The target was a bacterial DUF2241 domain-containing protein, or possibly one domain of it. Its site was a largely helical surface of aliphatic side chains and a few polar ones, taking in both ends of the chain.

Target sequence: MPGETDLARMLATLDVVQRPGRFAFVTGEWPTLAADAAATIHEDEGPTYVVTTEQADAAGAPVDFEAAWLTLTVHSALEAVGLTAAFSAVLGEAGIPCNVLAGYHHDHLLVPADRADEAVSVLRSLAG

Starting minibinder, 76 residues: SRRELERRYRALRRELEALLREYGGSSEELYERYFASLDREFEAYERSGDEEALEAVVRRARNYVIAAEIVAEAAQ

In silico complex, binder last:
Amino acid sequence: MPGETDLARMLATLDVVQRPGRFAFVTGEWPTLAADAAATIHEDEGPTYVVTTEQADAAGAPVDFEAAWLTLTVHSALEAVGLTAAFSAVLGEAGIPCNVLAGYHHDHLLVPADRADEAVSVLRSLAG
Amino acid sequence: SRRELERRYRALRRELEALLREYGGSSEELYERYFASLDREFEAYERSGDEEALEAVVRRARNYVIAAEIVAEAAQ
């Protein structure tokens, strides 16, 4: 039943998986990135590619910010109901910025790579 | 001060209790798990006298309240 709230169950089923590697957001004409980017956003100014730092370096694209990629693994009942907003707010309270990517199957949070362990710990603490 | 942090913890715990009672659904054992977890951490602070442990349990209680409020609001 979508929309029915079981708050304790929603919080208790939270988990997070860190994707291997470090990631960067790049923009511009990068033919070698378009095919293999982990995410692409088509914007009026041109595409944004989310790629590993290795991919960016190989293409010669500048890397200004290195991110860790966190995927939220939640019970299916939780995916429709503000959970990513809650996770972002909790990270913000800890002073950890994040970028949200909403996928068809999962939401993803990209956080500063040097804050990844802290971010994972904070998010997992919500499960009790 | 330590007294202020303890008062804040108790206020956050009460707020979380109200939220989970209203929106926690049928998962009574999960409800008890959250408060058992917080109680264990607060008791660890009481045994150690470690103010950093008190600060940690206050932060954890606040994070629960933040998450609970957002999820409850989204469900309405």

All structures and binding changes here were computed, and none was measured in the lab.

In the starting model, binder helix 1 touched target L7, and helix 2 lay against target A8, L11, A12 and the C-terminus. Helix 3 ran across target A85, A86, A89 and V90, with binder R62 forming a salt bridge to target E93. Each step mutated the current lead, meaning the best design so far. Residues below belong to the binder unless marked as the target's.

In the S26E+V57A variant, predicted recognition of the target was greatly improved over the starting design. Loop residue S26 had only grazed target D6, whereas the longer E26 hydrogen-bonded to target T5, and neighbouring S27 gained a hydrogen bond to target E4. Position 57 in helix 3 made no lasting contact either way. The loop seemed the likelier cause, though neither mutation was tested alone. This variant became the current lead.

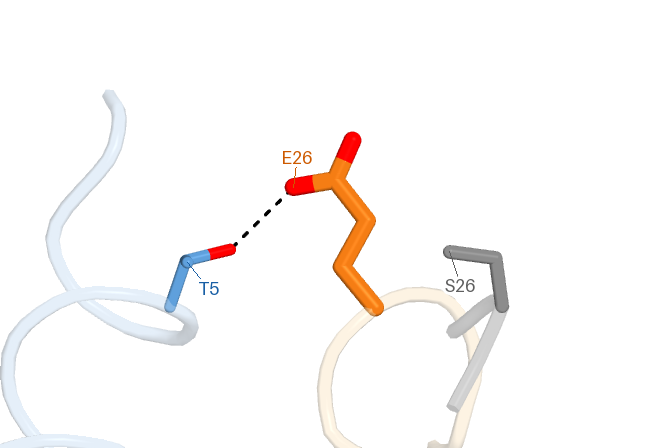
S26E beside target T5, with the old side chain gray, the new one orange and target residues blue. The close-ups each come from a single predicted structure, whose polar contacts are dashed; some don't hold up in repeat predictions, and the text doesn't count them.

The modelled interaction between the target and the E26K+Y34R variant suffered badly. E26 had bonded to target T5, while Y34 in helix 2 had rested against target L126 and G128 and hydrogen-bonded to the former's backbone. The variant could not be placed reliably, perhaps because flexible, positive side chains replaced neither an acceptor nor an aromatic ring well.

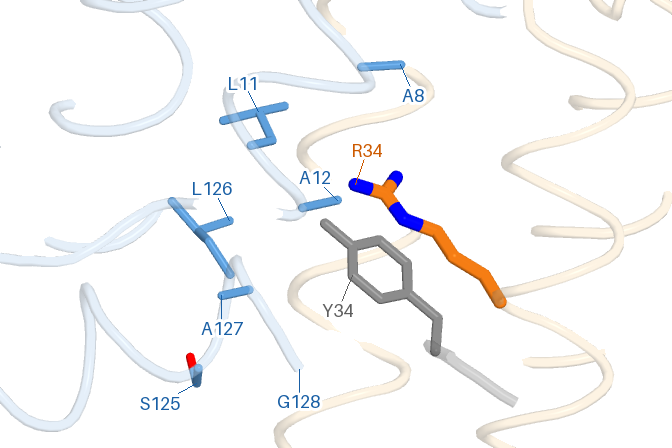
Y34R among target A8, L11, A12 and S125 through G128.

For N63V+Y64L, the predicted call was much worse. In helix 3, N63 had touched target V90, and Y64 had hydrogen-bonded to the backbone of target S125. No dependable binding mode emerged. Leucine's side chain cannot make that bond, a plausible cost, but valine's share was not separated out.

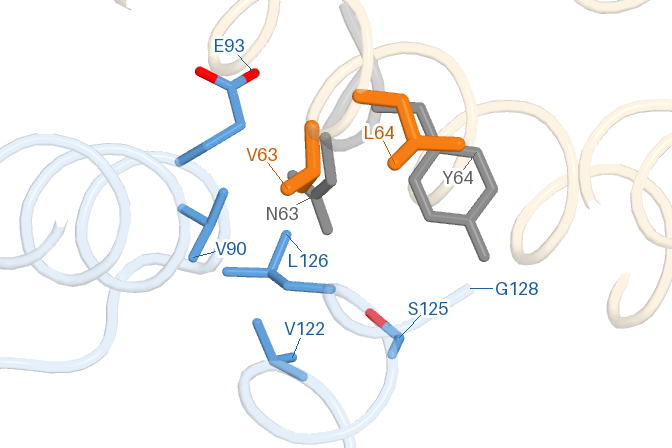
N63V+Y64L overlaid on the earlier pose, near target V90, V122, S125 and L126.

Against the current lead, Y64M+V71A was predicted to bind far more weakly. M64 leaned on target L126 instead of bonding to target S125. V71 in helix 3 had contacted target E4 and L7, but the smaller alanine hardly reached the leucine. The binder shifted, gaining some nonpolar contacts while losing its hydrogen bonds to target E4 and T5.

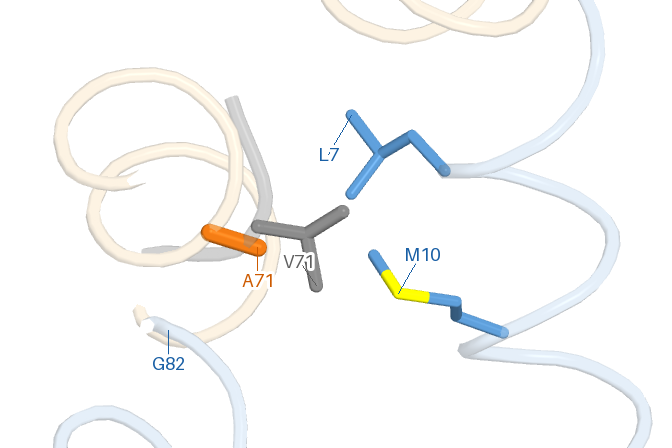
V71A near target L7, M10 and G82, with the old binder overlaid on the new pose.

With E26R+L30D, the binder was expected to grip the target much less well. L30 in helix 2 had nestled against target A8 and L11, and E26 had bonded to target T5. The new placement was uncertain. Burying aspartate on a nonpolar patch would probably be costly, as might reversing the loop residue's charge.

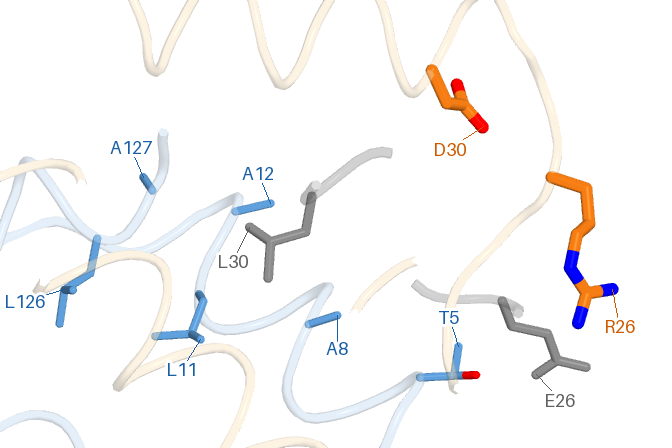
E26R+L30D overlaid on the earlier pose, near target T5, A8, L11 and A12.

In the Y34S+A74S variant, computed recognition was far poorer than in the current lead, and no trustworthy pose was found. Serine was probably too short to reproduce the contacts of Y34 with target L126 and G128. A74 in helix 3 had only brushed target G3, E4 and L7, though added polarity there may also have mattered.

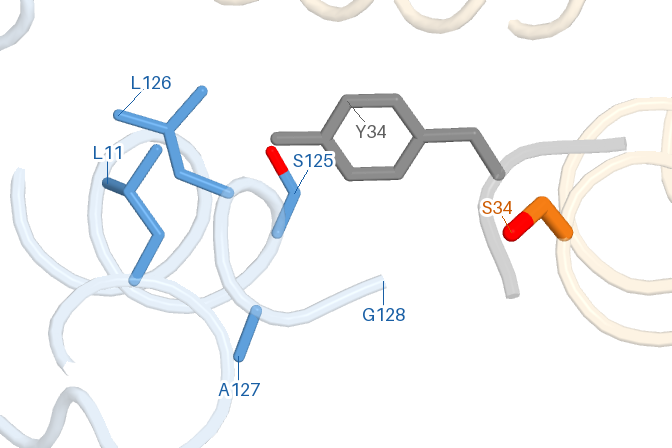
Y34S overlaid on the earlier pose, beside target L11, L126 and G128.

The predicted interaction between the target and the N63I variant benefited. Asparagine had contacted target V90; isoleucine kept that contact and also reached target V122, although R33 lost its contact with target G128. A branched hydrocarbon likely suited these valines better than a polar amide did. N63I was carried forward.

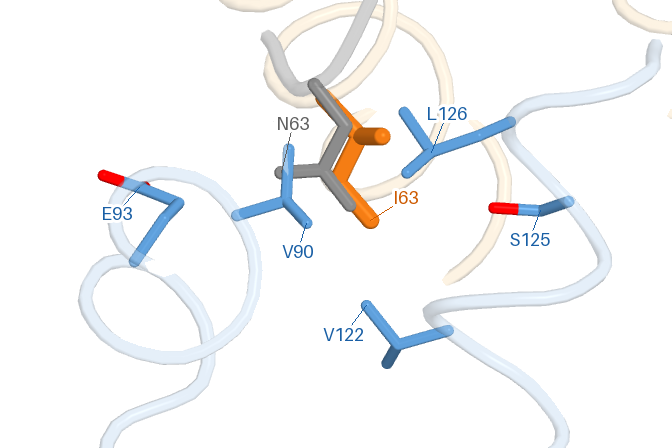
N63I among target V90, E93, V122, S125 and L126.

For R60E, the computed call was no real difference. R60 in helix 3 had skimmed target S125, and glutamate formed a hydrogen bond to it. I63 and Y64 picked up contacts nearby, but Y64 lost its bond to the backbone of target S125, so gains and losses may have cancelled. The mutation was not kept.

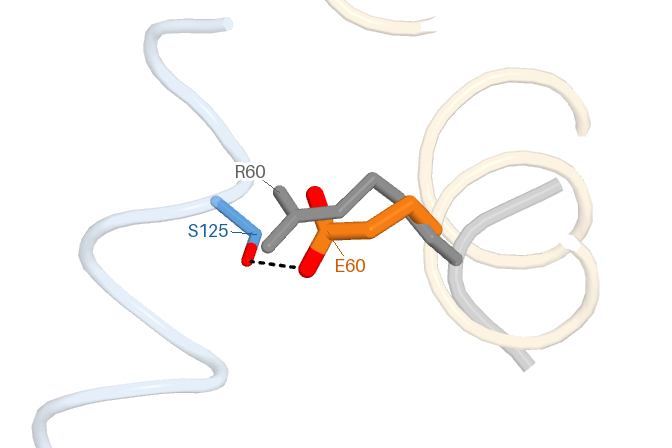
R60E beside target S125.

Compared with the current lead, Y34F+V71I was much weaker in predicted binding. F34 still touched target L126 but, lacking a hydroxyl, lost the backbone hydrogen bond, along with contact to target G128. I71 kept target L7 and traded target A8 for L11, which binder L30 no longer touched. The missing hydroxyl, crowding by isoleucine, or both could have been responsible.

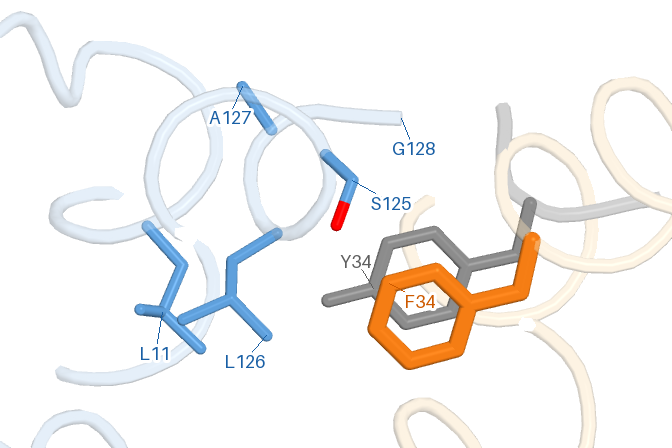
Y34F beside target L11 and S125 through G128.

With F35L+R59M, the binder was predicted to grip the target better. R59 in helix 3 had made no stable contact, whereas M59 lay against target E93 and A94, plausibly extending the nonpolar face of the helix. Position 35 in helix 2 stayed off the interface. S27 also settled against target E4, and R60 and Y64 against target S125. Both mutations entered the current lead, their separate contributions unknown.

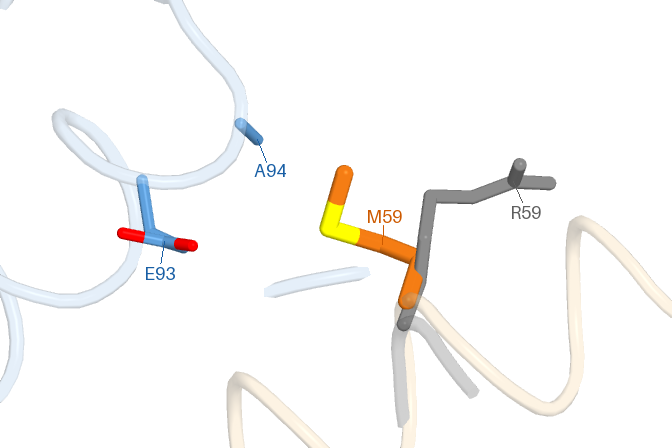
R59M beside target E93 and A94.

In the G24A+S37I variant, modelled recognition was poorer. I37 in helix 2 met target G128 more fully than serine had, and R60 gained a hydrogen bond to target S125. However, position 24 in helix 1 lost its faint contact with target E4, and S27 let go of that residue too. Replacing glycine may have strained the adjoining loop, though this was not isolated.

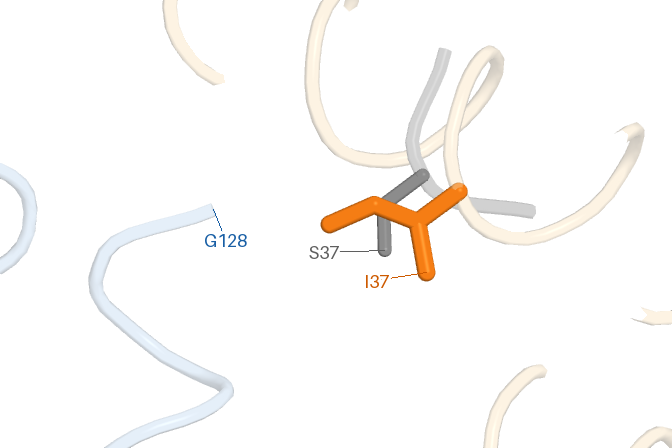
S37I beside target G128.

The computed interaction between the target and the R33I variant suffered. From helix 2, R33 had hydrogen-bonded to the backbones of target A12 and A127, linking the target's terminal regions. Isoleucine merely rested on target G128, and R60 lost contact with target S125. Arginine's reach and hydrogen-bond donors were apparently worth more than the new packing.

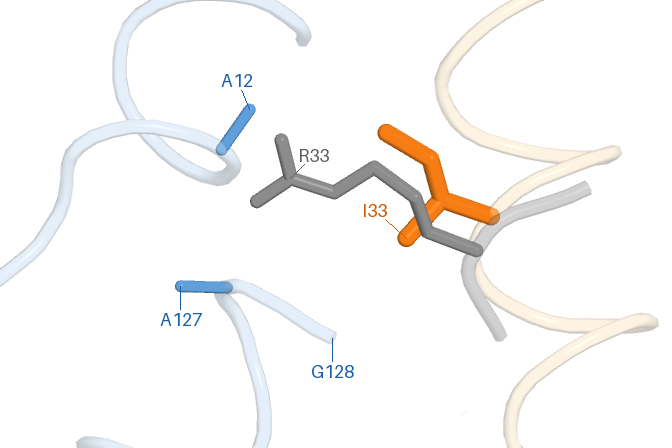
R33I near target A12, A127 and G128.

For Y64W, the predicted call was far worse. Tyrosine had both lain against target S125 and bonded to its backbone, while the tryptophan variant had no convincing docked position. An aromatic ring alone seemed insufficient: the indole is bulkier and presents its donor at a different position.

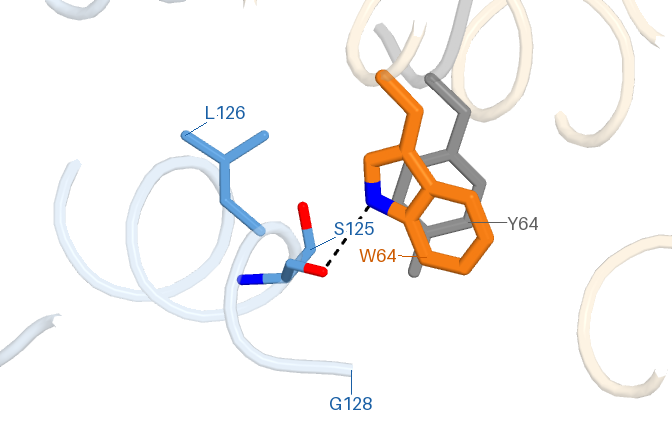
Y64W near target S125, L126 and G128.

Set against the current lead, E52D was about equivalent in predicted binding. Neither acid at this helix 3 position made steady contact with the target, so shortening the side chain while keeping its charge presumably changed little. E52 was retained.

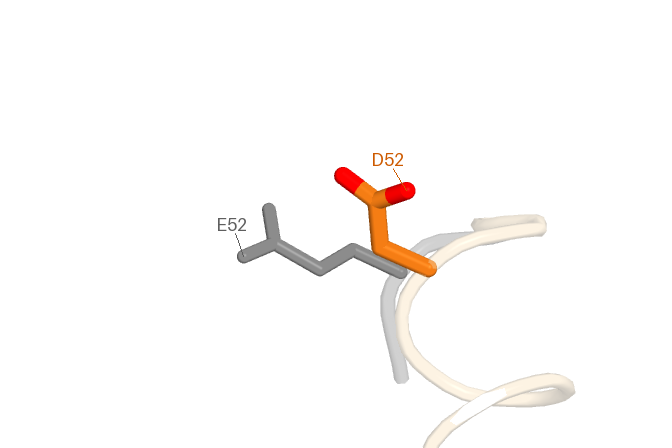
E52D, with no target residue close enough to be drawn.

With Y64F, the binder was expected to grip the target less well. The ring still met target S125, but the backbone hydrogen bond disappeared, as did the contact of R60 with that serine. Because the mutation removed only the hydroxyl, it suggested that this group contributed in its own right.

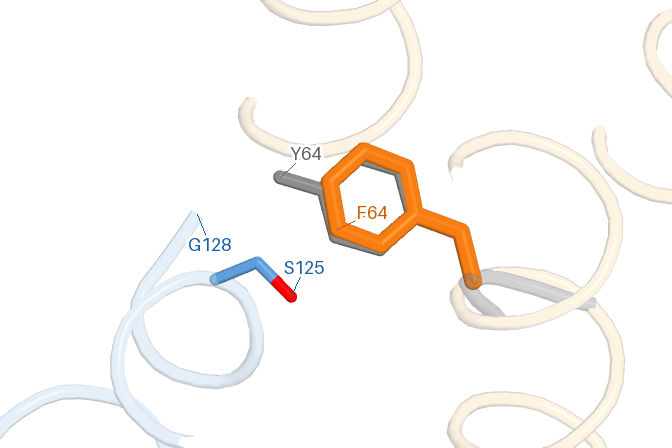
Y64F beside target S125 and G128.

In the R33E variant, predicted recognition was far poorer than in the current lead. Glutamate touched target G128 but gave up the backbone bonds to target A12 and A127, and S27 lost its hold on target E4. The penalty exceeded that of isoleucine, possibly because a negative charge was repelled by backbone carbonyls and the target's C-terminus.

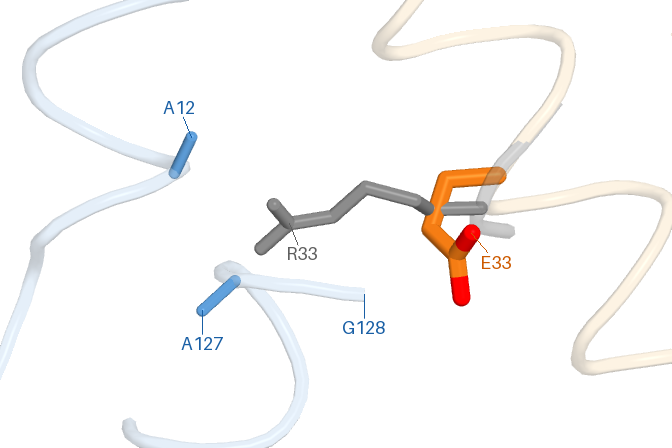
R33E near target A12, A127 and G128.

The best design overall carried S26E+F35L+V57A+R59M+N63I. It was predicted to bind far better than the start, with a confidently modelled interface.

Final sequence: SRRELERRYRALRRELEALLREYGGESEELYERYLASLDREFEAYERSGDEEALEAAVMRARIYVIAAEIVAEAAQ

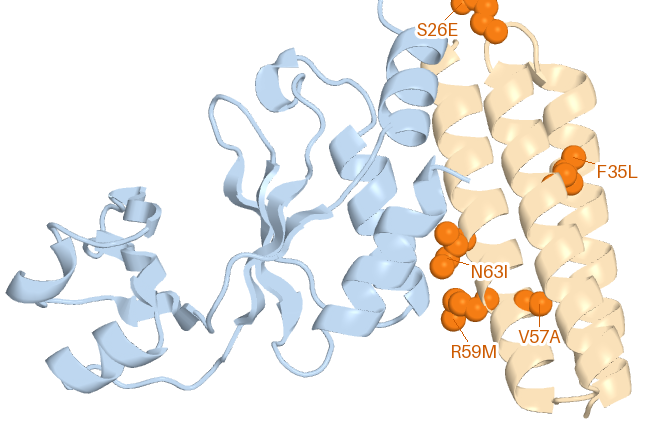
The final complex, with the target pale blue, the binder pale orange and side chains that differ from the start as orange spheres.

The predictions favored a nonpolar binder face: L30 on target A8, L11 and A12, I63 on target V90 and V122, and V71 on target L7. M59 extended it to target E93 and A94, though it arrived in a pair. I66, I70 and the R62 salt bridge also contacted the target but were never varied.

Around that face, the models preferred long side chains donating hydrogen bonds to the target's backbone, namely R33, Y64 and, on paired evidence only, Y34. The favored design also used polar E26 and S27 to hold target T5 and E4. The predictions argued against an acidic or aliphatic residue at 33 and against removing the hydroxyl or enlarging the ring at 64. Less directly, they disfavored positive charge at 26, aspartate at 30, and replacing G24, Y34 or V71.